Biochemist: Our target is a PilZ domain-containing protein from Paenibacillus, possibly just one domain of it, and the binder is a 70-residue minibinder.

Target: MLQERQHQITVSIRVMKIGELNIHGKSHSVTPLELLPSGLVFLCPWEIPIHTNVILGYEIDDNVDHILLSGRIESRGLFYGRQLYHTEFYTDGDKKTRIVGMLNRMMFGHNDSNKISLYN

Starting binder: MKMLHKEVARIVLDGYRQGKKIRLIVEGDVFFLSPDNISEENLKLFLKLLYYFYFGDEDKKYDVDIYLYN

Computed backbone of the complex, before any changes:
Amino acid sequence: MLQERQHQITVSIRVMKIGELNIHGKSHSVTPLELLPSGLVFLCPWEIPIHTNVILGYEIDDNVDHILLSGRIESRGLFYGRQLYHTEFYTDGDKKTRIVGMLNRMMFGHNDSNKISLYN
Amino acid sequence: MKMLHKEVARIVLDGYRQGKKIRLIVEGDVFFLSPDNISEENLKLFLKLLYYFYFGDEDKKYDVDIYLYN
């Protein structure tokens, strides 16, 4: 029996909007440190400009759900010498509920070693 | 055509300041830029973000096509 992979939440960012200009550009994978229904804390080595005109898109995936959100970086800091970003999502009740579901799957995915049906 | 990010930024910004419309193609993705749809301030933000998402290396050349129109 193959060991089941632990539920992992992956996050990618892209530029969604700059001022009135909508952009459909490349996504880039980042390291999430904290995910809440309201926002995200992530590591990224880039010096991303923090500007009211810049709106990022977030792709959040756990192999069960794939959630698309947008938001603005609120602040930048350091985490063990790495650049750390705090963002708040522009979100609604449906997407918040889906994030809660994703977090619940992550928290409880290890408690059932026979959850092969979750990974099909 | 293979170009450095700084070369792309210069050509785009110069064309924009001349009032030209720009079709920029970077690694297969297309961007339409003009004074009608983006301010110069926001264009500079776009060019900075283009560096991180498409180039990542100031000394490496990437596939870029730039078309300037009146």

Where do they meet?

Structural biologist: The site includes the target's hydrophobic strand residues V15, I18 and V54, and loops carrying L21, I23, K26, W46 and P49. The binder lays its second helix across them, with its third strand alongside. All structures and binding changes here are computed, not measured.

Biochemist: Residues are the binder's unless we say target, and the parent is the best design so far. True or false: with L33I/L45Y, the mutant no longer binds as well as the parent.

Structural biologist: True, it is predicted to bind far less well. Helix residue L45 nestles against target I18, P49, H51 and V54. Tyrosine loses target I18, perhaps because its ring is too bulky. On the strand, I33 gives up a faint touch on target L21.

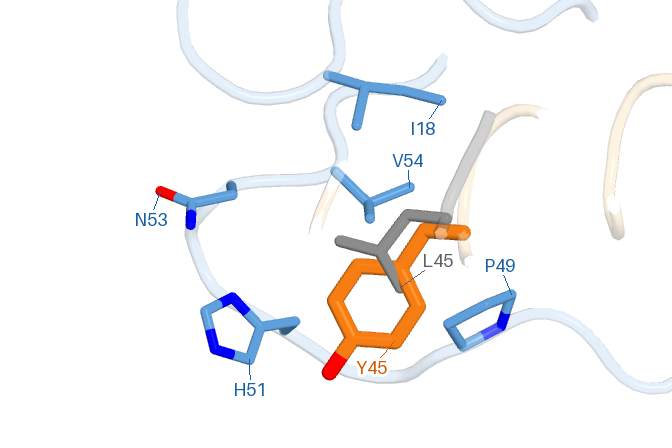
L45Y beside target I18, P49, H51 and V54, with the old side chain gray, the new one orange and target residues blue. In every panel, a dashed line is a polar contact in that particular model; only those that persist from model to model count as bonds in the text.

Biochemist: I'm worried L45S/Y52K might wreck binding. Should I be?

Structural biologist: Yes, binding is predicted to worsen sharply. No reliable pose emerges, but serine is presumably too small and polar to replace leucine, and lysine lacks the ring that Y52, further along the helix, rests against target W46 and E47.

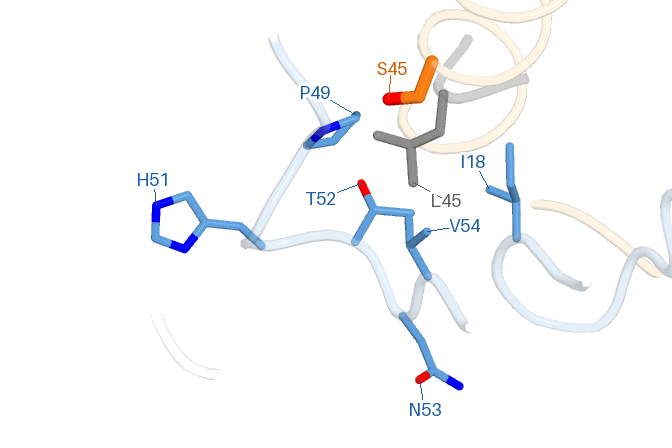
L45S with target I18, P49, H51 and V54.

Biochemist: Frankly, is F46Y/F53S bad news for binding?

Structural biologist: Yes, predicted binding suffers badly. On the helix, F53 reaches target I13, R14, V15, H28 and W46, whereas serine only skims that area. Y46 keeps target I18 and I23 and adds target L21, so the missing ring at 53 is the likelier cause.

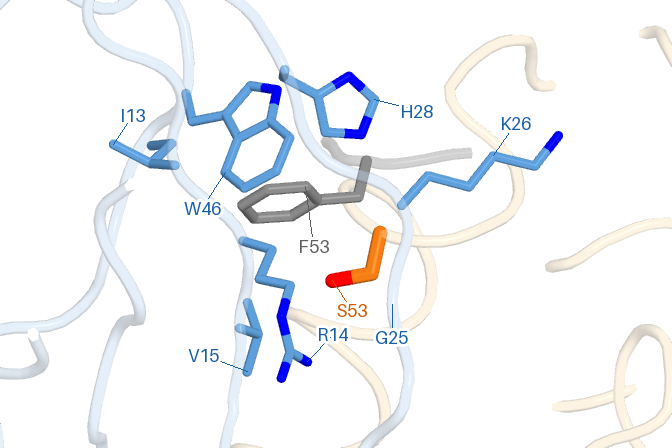
F53S with target I13, R14, V15, H28 and W46.

Biochemist: True or false: N42T/Y54D binds less well than the parent.

Structural biologist: True, predicted binding drops. Early in the helix, T42 still meets target I18 but loses asparagine's hydrogen bond to target N53. D54 trades tyrosine's packing and backbone hydrogen bond at target K26 for a salt bridge, and neighbouring F53 loses some packing. The charge pair apparently cannot compensate.

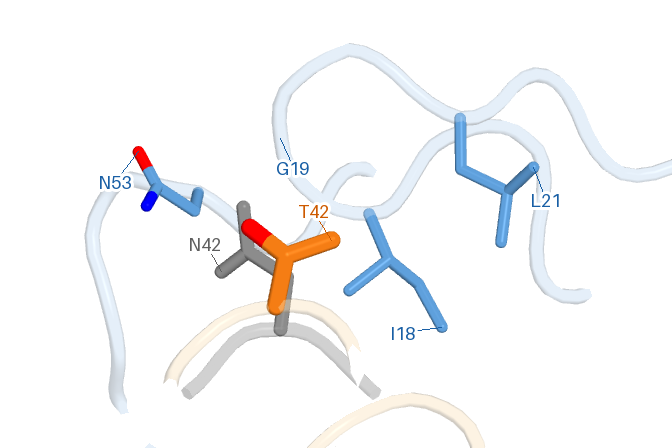
N42T with target I18, G19, L21 and N53.

Biochemist: Should I worry that L45I/F53Y might wreck binding?

Structural biologist: Yes, it is expected to be much weaker. I45 keeps leucine's partners, but Y53 leaves target I13, R14, V15 and W46 and hydrogen-bonds to the backbone of target K26. The hydroxyl may draw the ring away in search of a polar partner.

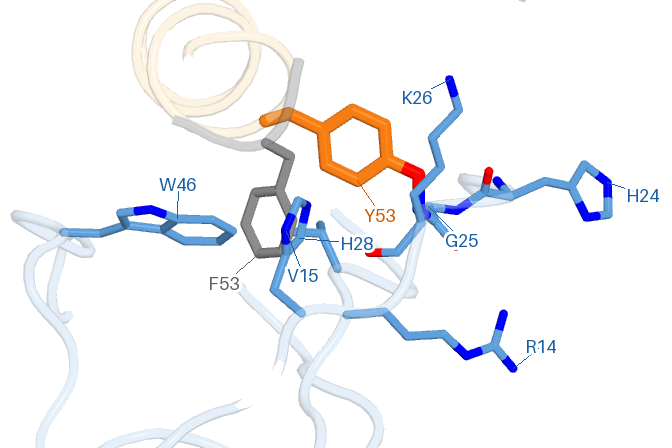
F53Y with target V15, G25, K26, H28 and W46.

Biochemist: Is N37D/F53Y bad news?

Structural biologist: Yes, modelled binding falls steeply. Loop residue 37 merely shifts from grazing target L21 to grazing target E20. Y53 hydrogen-bonds to the backbone of target V15 and K26 but loses target I13, R14 and H28. Again, polar bonds seem a poor exchange for phenylalanine's fit.

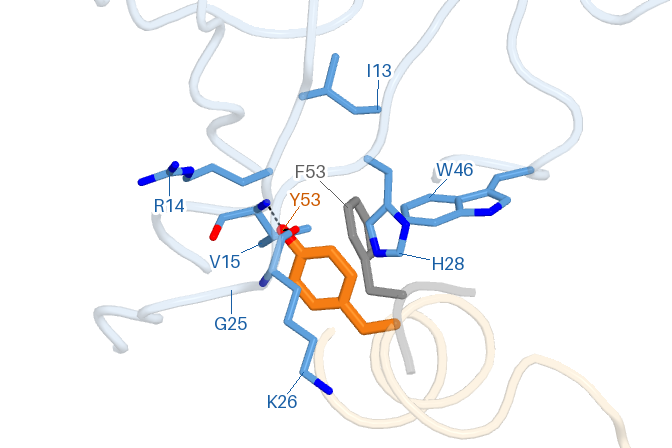
F53Y with target I13, R14, V15, K26 and W46.

Biochemist: True or false: D29H/L33I weakens binding.

Structural biologist: True, it is predicted to bind less well. On the strand, H29 leans on target K26, which aspartate only brushed, and I33 loses touch with target L21. Removing a negative charge near that lysine might matter, but the contacts don't settle it.

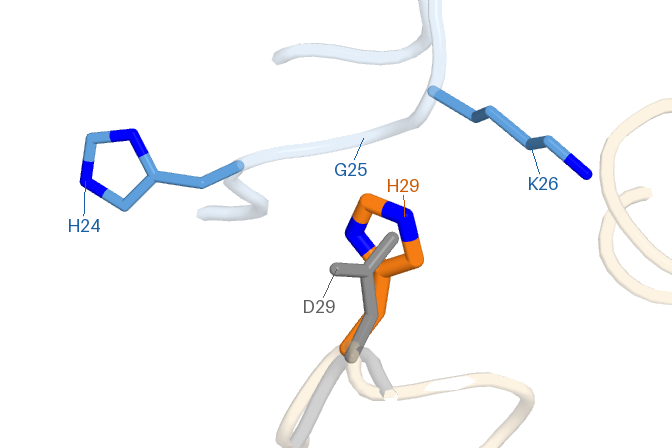
D29H with target H24, G25 and K26.

Biochemist: I'm uneasy about I38M/N42R. Should I be?

Structural biologist: Yes, the prediction is far worse, with no dependable placement. In the parent, loop residue I38 covers target L21, and N42 hydrogen-bonds to target N53. Long, charged arginine may not fit where a short amide does, though methionine could contribute.

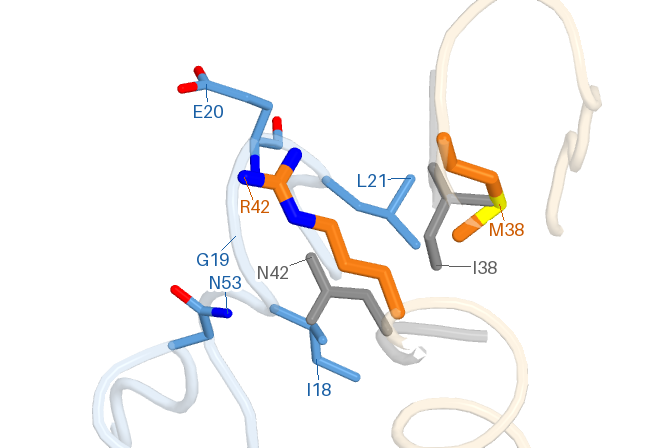
I38M/N42R with target I18, L21 and N53.

Biochemist: Honestly, is L45Q/Y54N bad news?

Structural biologist: Yes, predicted binding suffers greatly, and the pose is uncertain. Glutamine would bring a polar amide to a largely hydrophobic patch, while asparagine probably cannot match tyrosine's reach to target K26.

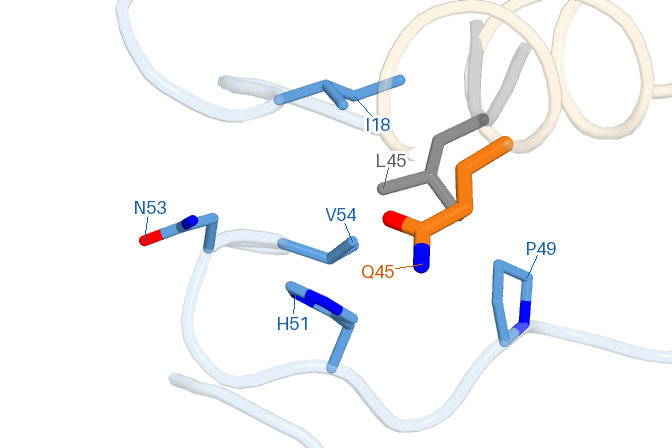
L45Q with target I18, P49, H51 and V54.

Biochemist: True or false: L33H/L49V falls short of the parent.

Structural biologist: True, by a wide margin in the prediction. Mid-helix L49 touches target V15, I18, P49 and V54, and the shorter valine misses the last. H33 still only grazes target L21, while F31 exchanges packing on target I23 for a backbone hydrogen bond with target H24. Either substitution could be responsible.

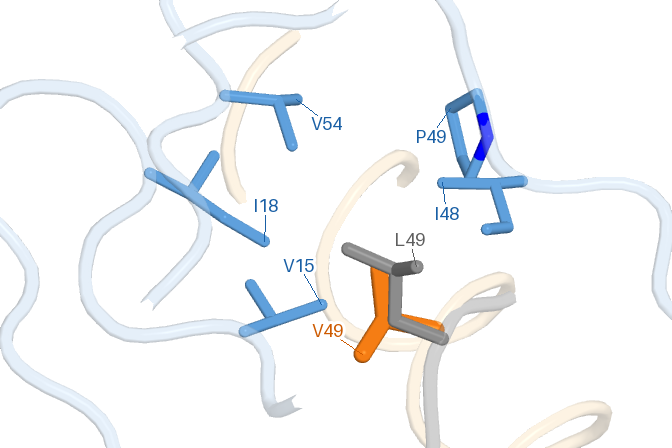
L49V with target V15, I18, P49 and V54.

Biochemist: I'm worried N37W/L45E might spoil binding. Should I be?

Structural biologist: Yes, it is predicted to worsen severely. Without a trustworthy pose, tryptophan's role in the loop is unclear. Glutamate would put a charge against target I18 and V54, where shedding its water is probably costly.

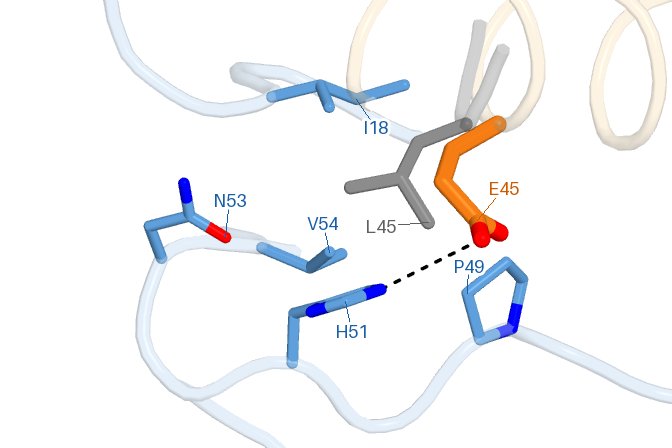
L45E with target I18, P49, H51 and V54.

Biochemist: Frankly, is Y52V/Y54W bad news?

Structural biologist: No, good news: predicted binding rises. V52 keeps target W46 and swaps target E47 for target I48, which F53 now reaches too. W54 lies against target G25 in place of tyrosine's contacts with target K26. A broad indole may suit the exposed backbone at glycine, though neither substitution is tested alone. This mutant becomes the parent.

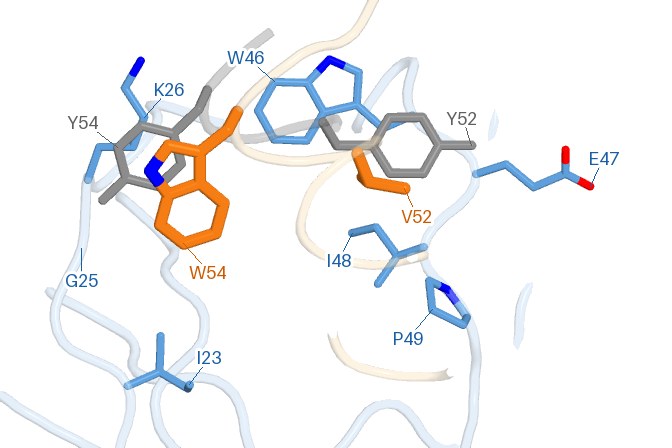
Y52V/Y54W with target G25, K26, W46, E47 and I48.

Biochemist: True or false: adding F32Y/L33Y weakens binding.

Structural biologist: True, computed binding is far poorer. On the strand, Y32 loses a light touch on target L21, while Y33 settles against it. Meanwhile F46 loses target I23, so the larger side chain at 33 may disturb the helix's packing.

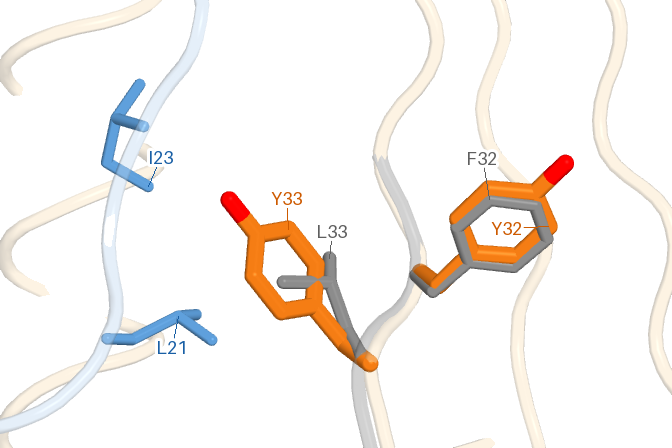
F32Y/L33Y with target L21 and I23.

Biochemist: Should F31T/N37L worry me?

Structural biologist: Yes, a large loss is predicted. Strand residue F31 rests on target I23, and threonine, probably too short, makes no lasting contact. Leucine at 37, although hydrophobic, loses even asparagine's glancing contact with target L21.

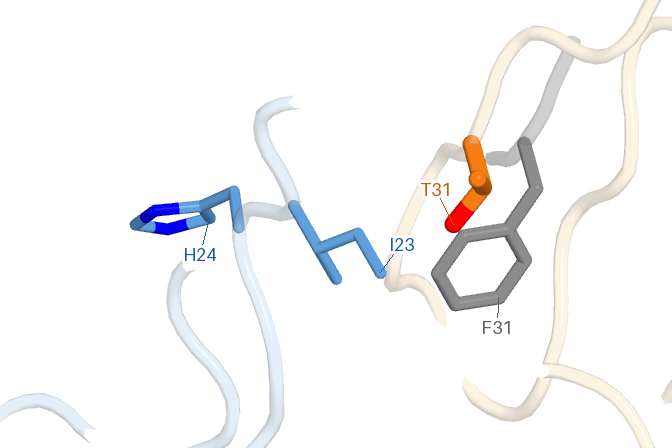
F31T with target I23 and H24.

Biochemist: Is D29N/E41Q bad news for binding?

Structural biologist: Yes, predicted binding suffers heavily. N29 loses faint contacts with target H24, G25 and K26. On the helix, Q41 gains a hydrogen bond to target H51, but L45 loses target V54. These modest shifts hardly explain the drop; losing both negative charges may matter.

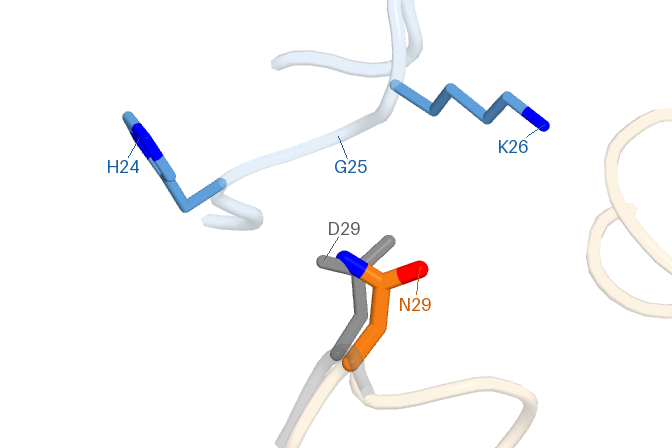
D29N with target H24, G25 and K26.

Biochemist: True or false: with K48I/V52Y, the mutant no longer binds as well as the parent.

Structural biologist: False, it is predicted to bind better. Helix residue K48 has no stable partner in the parent, whereas isoleucine sits against target P49, a plausible nonpolar match. The restored Y52 meets target W46 and E47 and hydrogen-bonds to the latter's backbone. Together these seem to outweigh F53 losing target I48 and a backbone hydrogen bond to target H28. Both substitutions join W54 in the new parent.

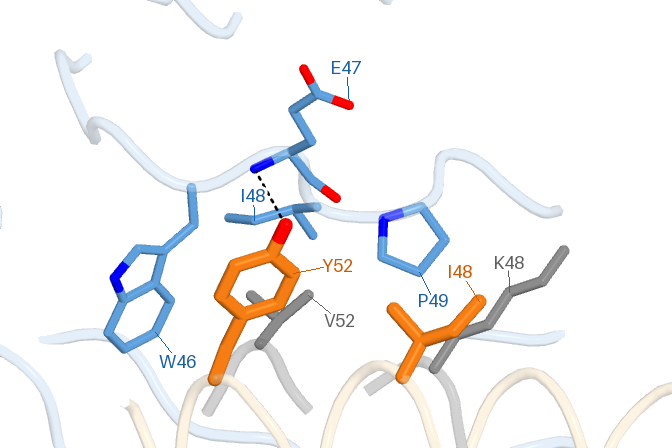
K48I/V52Y with target W46, E47, I48 and P49.

Biochemist: I'm worried about F32L/L45Q. Should I be?

Structural biologist: Yes, binding is predicted to worsen. Residue 32 only brushes target L21 either way. Q45 retains target H51 and V54 but loses target I18 and P49, again suggesting that a polar side chain suits this patch less well.

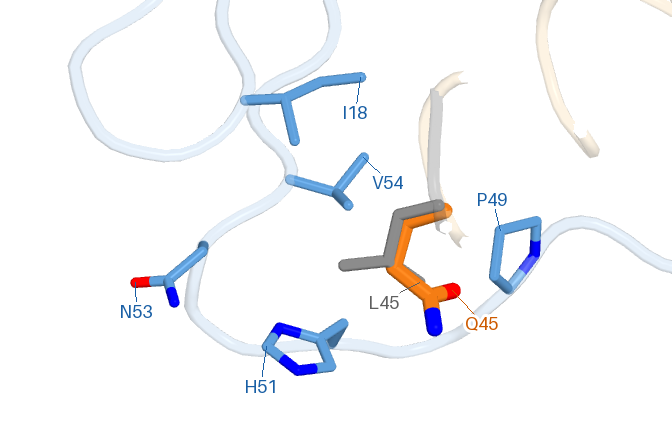
L45Q with target I18, P49, H51 and V54.

Biochemist: Honestly, is F31D/Y52K bad news?

Structural biologist: Yes, predicted binding is far weaker, with no convincing pose. Aspartate would place a charge near hydrophobic target I23, which F31 only grazes in this parent. Lysine presumably forfeits tyrosine's fit against target W46 and its bond to the backbone of target E47.

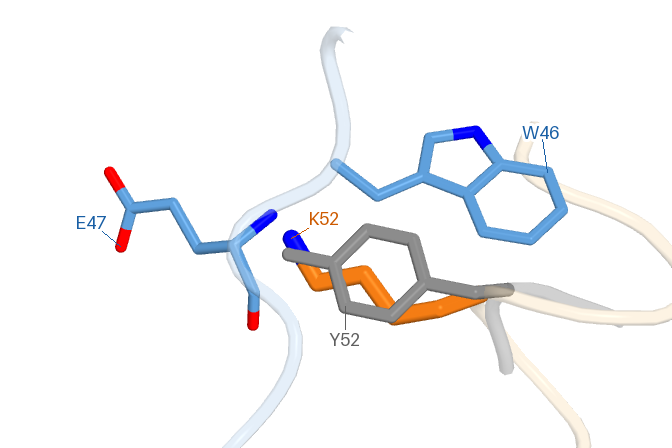
Y52K overlaid on the parent's pose, with target W46 and E47.

Biochemist: Which design ranks highest overall?

Structural biologist: The one carrying K48I/Y54W relative to the start, with tyrosine back at 52. It is predicted to bind far better than the starting binder, and its interface is modelled with confidence.

Its sequence: MKMLHKEVARIVLDGYRQGKKIRLIVEGDVFFLSPDNISEENLKLFLILLYYFWFGDEDKKYDVDIYLYN

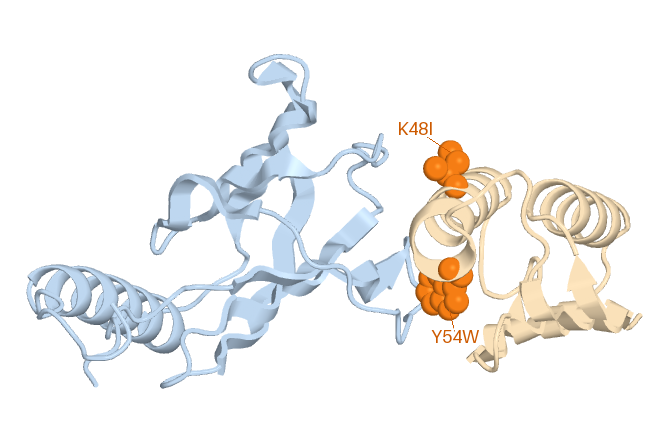
The final complex, with the target pale blue, the binder pale orange and the K48I/Y54W side chains as orange spheres.

Biochemist: So what does this target want from a binder?

Structural biologist: The predictions favor a closely fitted hydrophobic helix face: L45 and L49 around target I18, P49 and V54, F46 against target I18 and I23, and F53 reaching target V15, H28 and W46. Beside that core, they favor isoleucine at 48 on target P49, tyrosine at 52 along target W46 and E47, and tryptophan at 54 over target G25 and K26. Polar residues complete the interface: N42 and E41 hydrogen-bond to target N53 and H51 respectively, and D29 forms a salt bridge with target K26.

Because substitutions come in pairs, individual preferences remain inferences. Still, the predictions argue against polar, charged or bulky residues at 45, a shorter side chain at 49, lysine at 52, and serine or tyrosine at 53. They also favor keeping N42, the acids at 29 and 41, and the strand's F31 and L33.